# Reading a nanobody interface with a DUF1033 family protein

A helical tryptophan was the landmark of this site on a DUF1033 family protein from the Terrabacteria group. Nearby loops supplied a phenylalanine, a tyrosine and several acidic residues, and a strand added more negative charge and a leucine.

Target sequence: MWTVTKIRADYEGWWLFSDWPENIVEKYQYQDFDDMFKHYQQLINQCKVQFDNYVTGKYNIYAFYNNCDMNYCEDCEEDLQIFYSFIVLQNNEVYYKLPIID

Starting nanobody (VHH): QVQLQESGGGLVQPGGSLRLSCAASGFISDGDILGWVRQAPGEGREWVSAIVVKDDAGYYADSVKGRFTIARDNVKNTLYLLMDSLKSDDTAVYYCARTKSRSIYDVSRYHYWGQGTQVTVSS

Computed backbone of the complex, before any changes:
């Protein structure tokens, strides 16, 4: 079973802090890799057009963000950049072998 | 008010090891992230490592991953950086610092800083 999760957080999703699942805002499930990966590619390519910026980091995970889309962190007393990332799961475990999407 | 004091710096040969300590006074909470930042002569500050207090999970810059280990002693309220396989380009002043931001690599988010301890790696 394959799952594509969309994460909304004030950090890039590739850090995979232990509480990262609390930031999931969307989930998509698939029985096989090929269906999952086809939709994953579509999501990444759509976000490359829809967002102001993106960066890639650990495990080739993308983080998309819009300028001035900030969230005030009361504990930090600062505004923090909001990022949207996609984390893929294989049988409920993080899948680390994603390629860069051209 | 949190105060941080580093110790354990010194002169070491390439391939050698050091352990840095950071004594913290004041309250450290589960929302805190404690980190090590270094500054080589004539360079900007470079994030090295951080530990999330809530679960003691450590994170590392690529330049030090596999060679450095961050750890914390809850009883002594002390942060450590264990440095192995030291290279000449590890020469820097090492600072202990604190943030509450999950942008752990962003040095501008660290608001409490120690005085620094000098590490010199030279044959």
């Amino acid at each position: 079973m394959w799952t594509v999760t969309k994460i909304r957080a004030d950090y890039e999703g590739w850090w995979l802090f232990s509480d990262w699942p609390e930031n999931i805002v969307e989930k998509y499930q698939y029985q096989d890799f090929d269906d999952m990966f086809k939709h994953y590619q579509q999501l990444i390519n759509q976000c490359k057009v829809q967002f102001d910026n993106y960066v890639t980091g650990k495990y080739n995970i993308y983080a998309f963000y819009n300028n001035c889309d900030m969230n005030y962190c009361e504990d930090c007393e600062e505004d923090l950049q909001i990022f949207y990332s996609f984390i893929v799961l294989q049988n409920n475990e993080v899948y680390y072998k994603l390629p860069i999407i051209d | 008010q949190v105060q941080l004091q580093e110790s354990g710096g010194g002169l070491v040969q390439p391939g050698g090891s050091l352990r840095l300590s950071c004594a913290a006074s004041g309250f450290i909470s589960d929302g805190d992230i404690l980190g090590w930042v270094r500054q080589a002569p004539g360079e900007g500050r470079e994030w090295v490592s951080a530990i999330v207090v809530k679960d003691d999970a450590g994170y590392y810059a690529d330049s030090v991953k596999g060679r450095f280990t961050i750890a914390r002693d809850n009883v002594k309220n002390t942060l450590y950086l264990l440095m192995d396989s030291l290279k000449s380009d590890d020469t820097a002043v090492y600072y202990c610092a604190r943030t509450k931001s999950r942008s752990i690599y962003d040095v501008s988010r660290y608001h409490y800083w120690g005085q620094g301890t000098q590490v010199t790696v030279s044959s």

Every structure and binding outcome below came from computational prediction, and none was measured. Numbering runs sequentially along each chain and follows no antibody scheme. All substitutions were in the nanobody, and each candidate was compared with its parent, the best design at that point.

## 1. Arg102Phe

Arg102, in CDR3, lay against the target's Tyr11 and Phe17 and formed a salt bridge with its Asp19. Phenylalanine here was predicted to be strongly deleterious. No reliable binding pose emerged. A ring might suit the aromatic neighbours, but it probably could not compensate for the missing charge.

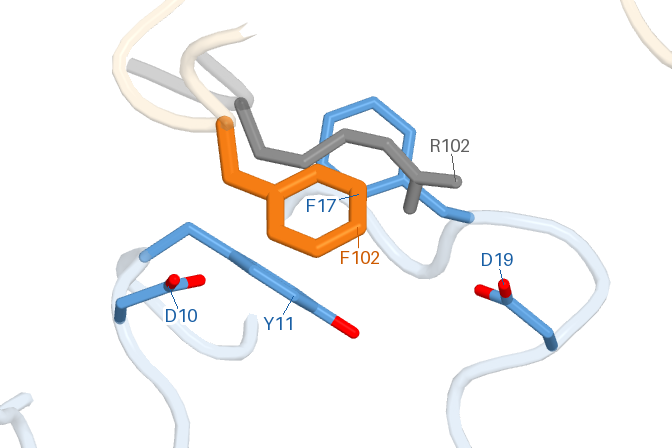
Arg102Phe laid onto the parent's pose, with the old side chain gray, the new one orange, and target Asp10, Tyr11, Phe17 and Asp19 blue. Dashes in these pictures mark polar contacts in a single prediction; the text follows the consensus of the predictions, so the two can differ.

## 2. Ser103Gly

The next CDR3 residue, Ser103, only grazed target Asp10. Computed binding went down with glycine, and the complex could not be modelled with confidence. So faint a contact hardly explained the loss, though glycine may have made the loop too flexible.

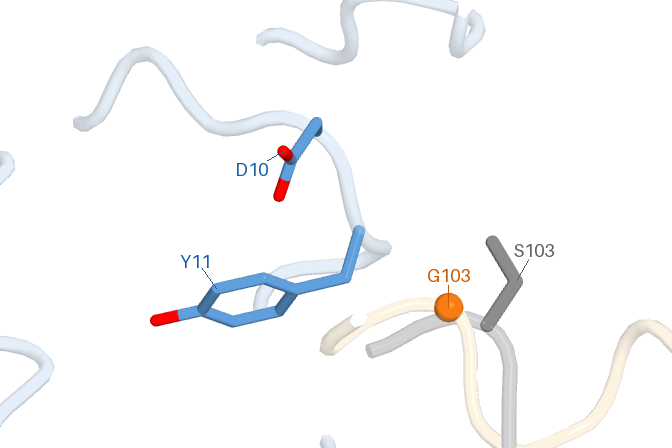
Ser103Gly beside target Asp10 and Tyr11.

## 3. Ile104Val

Ile104 of CDR3 rested on the target's Trp15 and Phe17. Trimming it to valine was expected to reduce affinity. The nanobody's placement became uncertain, perhaps because a side chain one carbon smaller could no longer cover both rings.

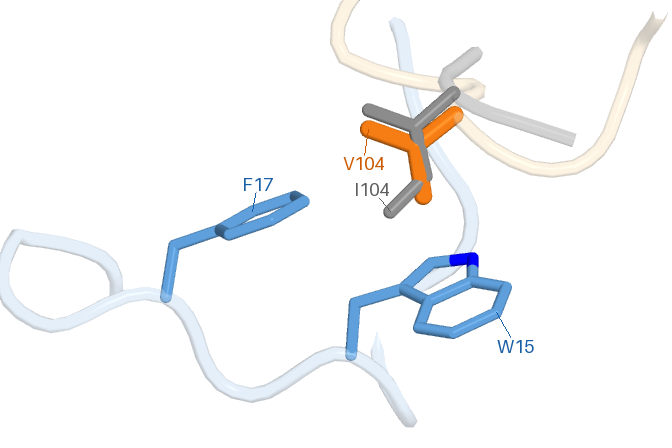
Ile104Val with target Trp15 and Phe17.

## 4. Asp55Gln

In CDR2, Asp55 made a hydrogen bond to target Ser18. The glutamine substitution was predicted to be harmful and gave no dependable pose. Glutamine can also hydrogen-bond, but a short, charged carboxylate may have been better placed to accept the serine's hydrogen.

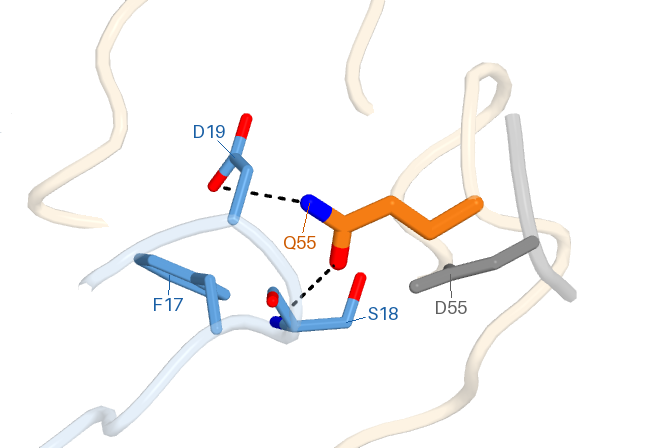
Asp55Gln near target Phe17, Ser18 and Asp19.

## 5. Arg109Ile

CDR3's Arg109 engaged the target strand, pairing with Glu78, hydrogen-bonding to the Asp79 backbone and leaning on Leu80. With isoleucine, computed binding went down. No convincing complex was found. Isoleucine could in principle pack against leucine, so the lost polar interactions were the likelier cause.

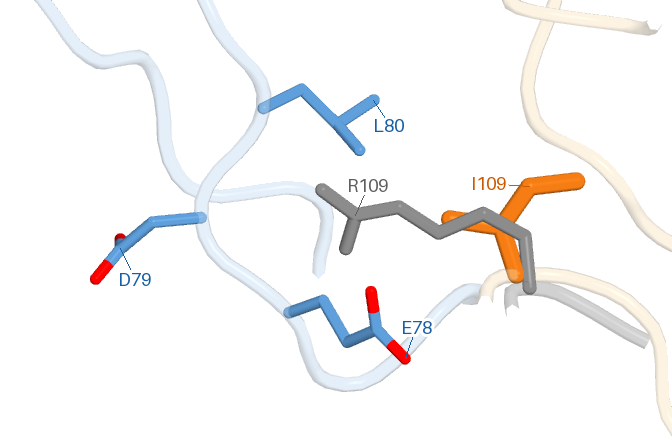
Arg109Ile alongside target Glu78, Asp79 and Leu80.

## 6. Arg102His

Histidine replaced the CDR3 arginine that spanned target Tyr11, Phe17 and Asp19. This was expected to reduce affinity sharply, and the binding geometry was left unresolved. Histidine is shorter and mostly uncharged at neutral pH, which probably made it a poor partner for the aspartate.

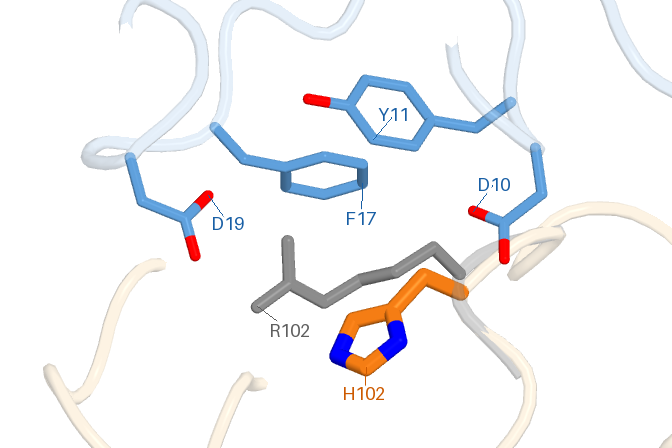
Arg102His overlaid on the parent's pose, with target Asp10, Tyr11, Phe17 and Asp19.

## 7. Arg102Gln

The same arginine, with its aromatic contacts and its salt bridge to target Asp19, became glutamine. Computed binding fell steeply. There was no trustworthy pose to inspect, but the result suggested that a flexible hydrogen-bond donor was insufficient without arginine's charge and reach.

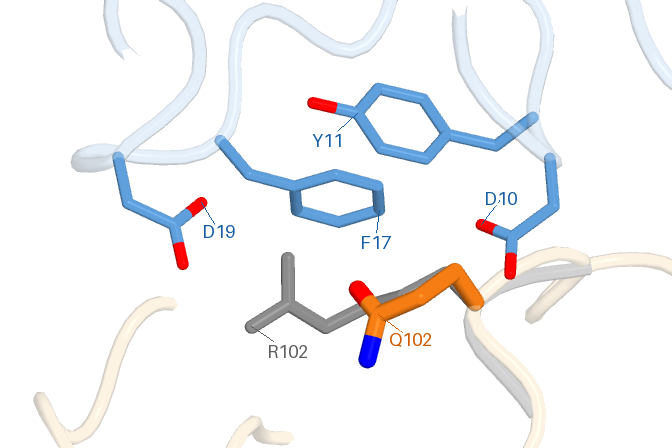
Arg102Gln placed on the parent's pose among target Asp10, Tyr11, Phe17 and Asp19.

## 8. Ser103Gln

Glutamine took the place of the CDR3 serine that brushed target Asp10. The substitution was predicted to be beneficial, and this candidate became the parent. Gln103 hydrogen-bonded to the backbone of Asp10 and packed against target Leu80. Its extra length apparently let it connect a target loop and strand that serine could not span.

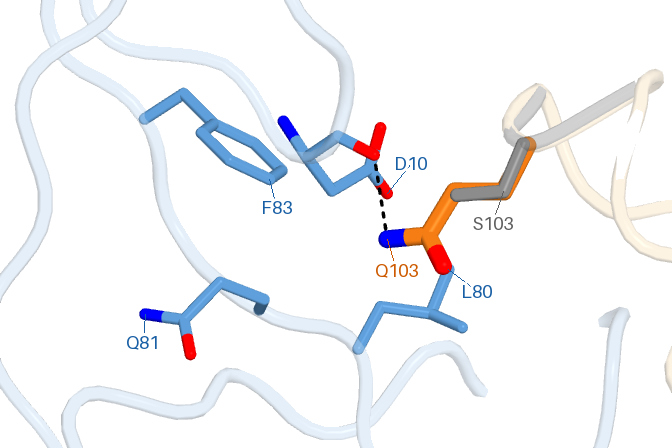
Ser103Gln with target Asp10, Leu80, Gln81 and Phe83.

## 9. His111Lys

His111, late in CDR3, shared a hydrogen bond with target Glu78. Lysine was expected to enhance affinity and was carried forward with Gln103. The contact became a salt bridge, so the glutamate now paired with both Arg109 and Lys111 of the nanobody. A full positive charge probably suited this acidic strand better.

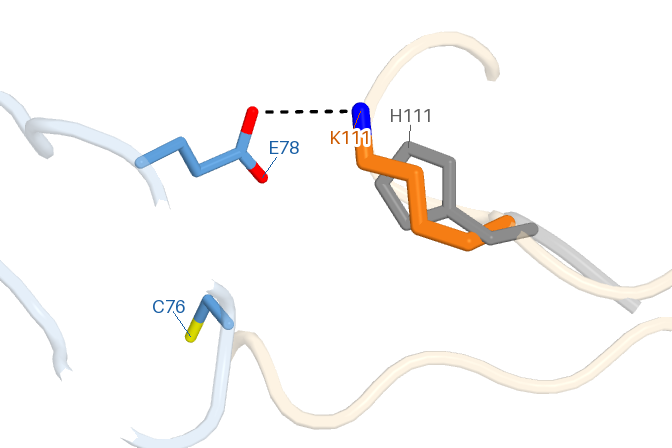
His111Lys next to target Cys76 and Glu78.

## 10. Arg102Ile

In the updated parent, Arg102 still touched the target's Tyr11 and Phe17 and paired with its Asp19. Isoleucine was predicted to be very harmful, and the nanobody could not be placed reliably. A short, branched hydrocarbon presumably offered nothing to the aspartate.

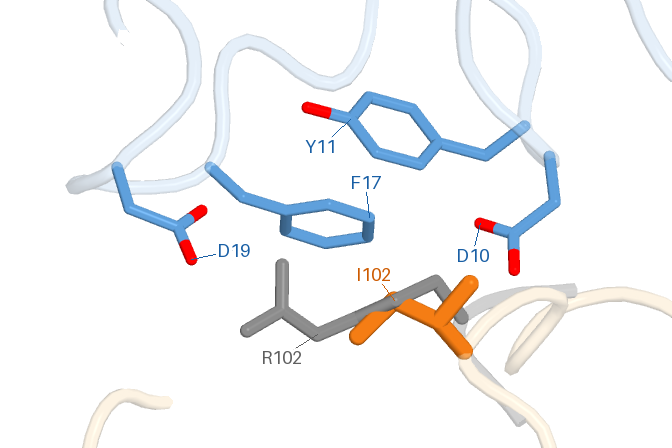
Arg102Ile amid target Asp10, Tyr11, Phe17 and Asp19.

## 11. Ser101Tyr

Ser101 of CDR3 sat against target Leu80. Putting tyrosine there sent computed binding far down. The new side chain touched target Cys76, Glu78 and Leu80 and hydrogen-bonded to Glu78. However, the nanobody's Lys100 lost contact with Cys76, and its Gln103 lost the backbone bonds it made in this parent to target Asp10 and Gln81. The ring seemed to gain its contacts by displacing its neighbours.

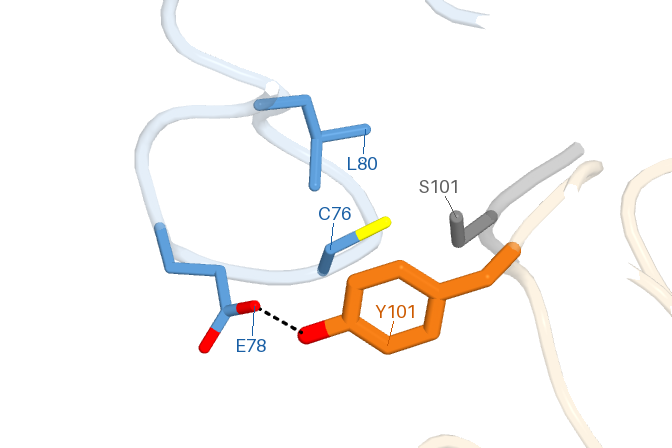
Ser101Tyr beside target Cys76, Glu78 and Leu80.

## 12. Gln103Lys

Gln103 held the target backbone at Asp10 and Gln81 while resting on Leu80. Lysine was predicted to be severely deleterious, and no credible pose resulted. Despite the acidic surroundings, charge apparently could not replace an amide, which both donates and accepts hydrogen bonds.

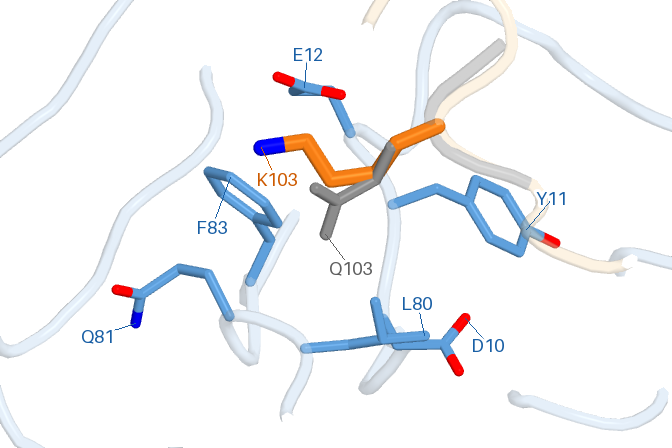
Gln103Lys with target residues including Asp10, Glu12, Leu80 and Gln81.

## 13. Asp55Ala

Alanine removed the CDR2 carboxylate that hydrogen-bonded to target Ser18. The change was expected to reduce affinity greatly. Ala55 made only glancing contact with the serine. Together with the glutamine result, this pointed to a bond that depended on aspartate's geometry or charge.

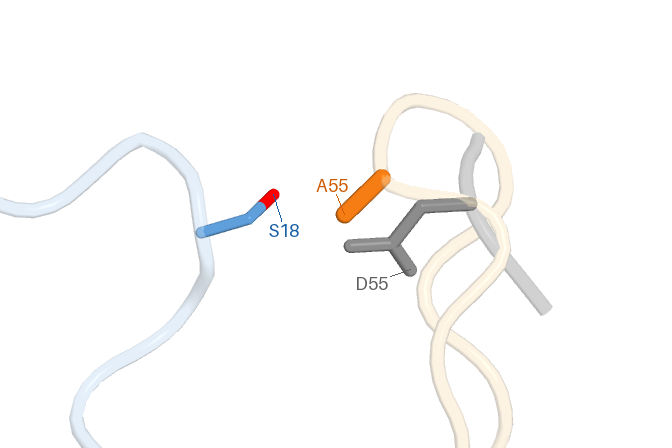
Asp55Ala opposite target Ser18.

## 14. Gln103His

This candidate put histidine where Gln103 met target Leu80 and the backbone of Asp10 and Gln81. Computed binding dropped a long way, leaving the arrangement of the complex in doubt. Histidine has both a donor and an acceptor, but its rigid ring probably could not present them where the amide had.

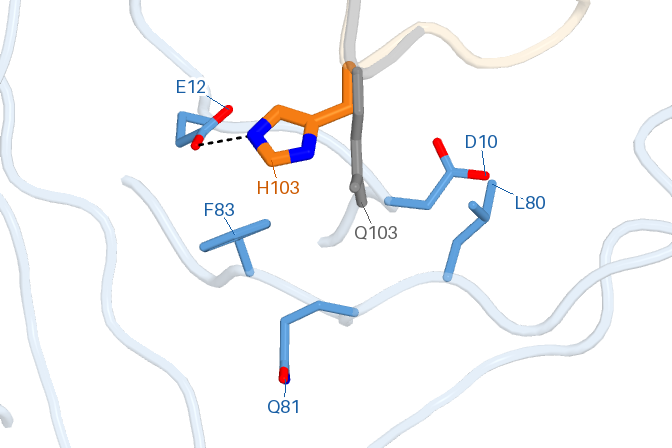
Gln103His among target Asp10, Glu12, Leu80, Gln81 and Phe83.

## 15. Tyr105Ser

Tyr105 in CDR3 hydrogen-bonded to target Glu12 and packed against both that residue and Trp15. Serine was predicted to be highly beneficial, and it joined Gln103 and Lys111 in the parent.

Ser105 kept only the Trp15 contact, but other parts of the interface changed. The nanobody's Gln103 now reached target Tyr11. In the framework, the backbone of Tyr60 gained a hydrogen bond to target Lys58, and Lys65 no longer sat close to that like charge. Removing the bulky ring may have let the whole nanobody settle more favorably.

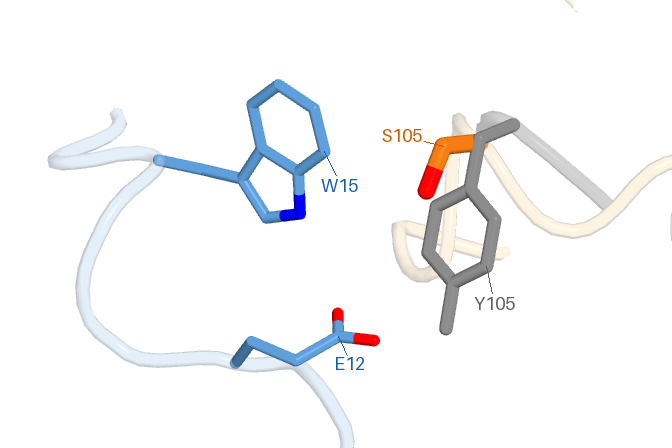
Tyr105Ser with target Glu12 and Trp15.

## 16. Ser105Val

Ser105, which touched target Trp15, was exchanged for valine. The substitution was predicted to be very harmful. Valine still met the tryptophan, but nanobody Tyr60 lost its bond to target Lys58, and Gln103 lost contact with target Tyr11. Framework Lys65 also returned to the vicinity of Lys58. This resembled the arrangement with tyrosine, suggesting that even modest bulk altered the fit.

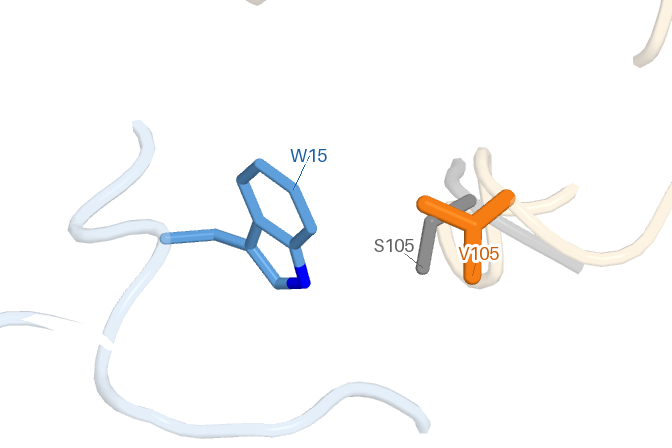
Ser105Val against target Trp15.

## 17. Gln103Val

By now Gln103 nestled among target Asp10, Tyr11, Leu80 and Phe83, with its bonds to the Asp10 and Gln81 backbones intact. Valine was expected to reduce affinity by a wide margin. It retained only the Tyr11 contact, and framework Lys65 again approached target Lys58. A short, nonpolar side chain seemed unable to tie loop and strand together.

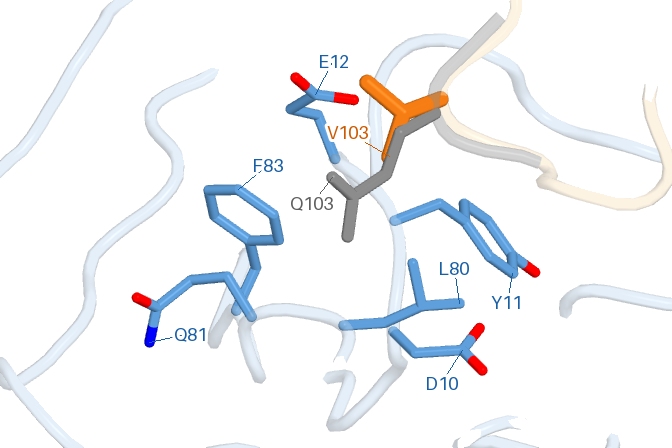
Gln103Val with target residues including Asp10, Tyr11, Leu80, Gln81 and Phe83.

## 18. Arg102Tyr

Tyrosine was substituted for Arg102, the partner of target Tyr11, Phe17 and Asp19. Computed binding went down, and the parent was retained. Tyr102 preserved the packing on both rings but lacked the salt bridge, which supported the idea that charge mattered here. The penalty was smaller than for the other replacements of this arginine, although the parent also differed.

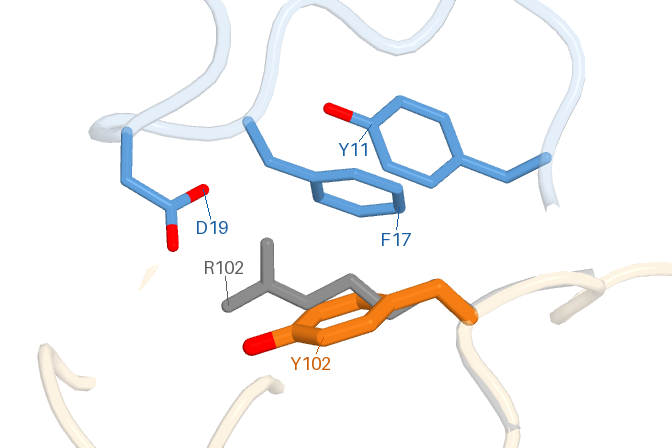
Arg102Tyr near target Tyr11, Phe17 and Asp19.

## The best design and what the target favored

Candidate 15, carrying Ser103Gln + Tyr105Ser + His111Lys, ranked highest. Its computed binding was far above that of the starting nanobody, and its interface was modelled with confidence.

Final sequence: QVQLQESGGGLVQPGGSLRLSCAASGFISDGDILGWVRQAPGEGREWVSAIVVKDDAGYYADSVKGRFTIARDNVKNTLYLLMDSLKSDDTAVYYCARTKSRQISDVSRYKYWGQGTQVTVSS

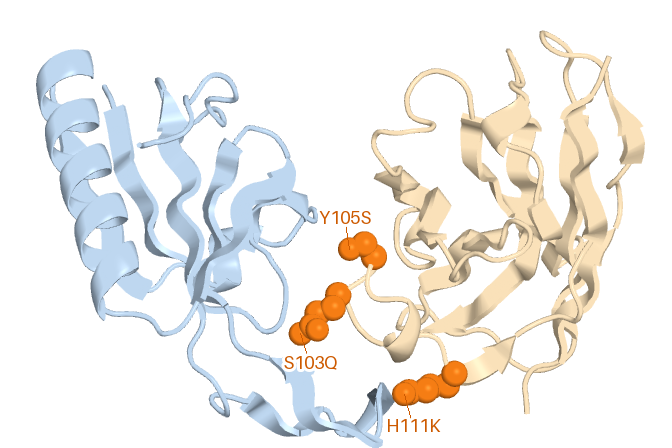
The whole final complex, with the target pale blue, the nanobody pale orange and the side chains that differ from the start as orange spheres.

The predictions favored a binder that covered the target's Trp15 and Phe17 with hydrophobic side chains. On the nanobody, Ile104 touched both and was preferred to valine. Its Trp47, Val52 and Tyr59 completed that cover, though they were never varied.

Around this patch, the predictions favored long, positive side chains facing specific acids: Arg102 at target Asp19, and Arg109 and Lys111 at target Glu78. They also favored well-matched hydrogen bonds, with Asp55 meeting target Ser18 and Gln103 bridging the target backbone at Asp10 and Gln81.

At nanobody positions 101 and 105, small serines fared best among the residues tried. In the best design, the framework also engaged target Lys58, through the Tyr60 backbone and a salt bridge from Asp62.

The changes to avoid, by these predictions, were removing the charge at 102 or 109, replacing Asp55 or Gln103, shortening Ile104, and adding bulk at 101 or 105, even when the larger side chain made more contacts of its own.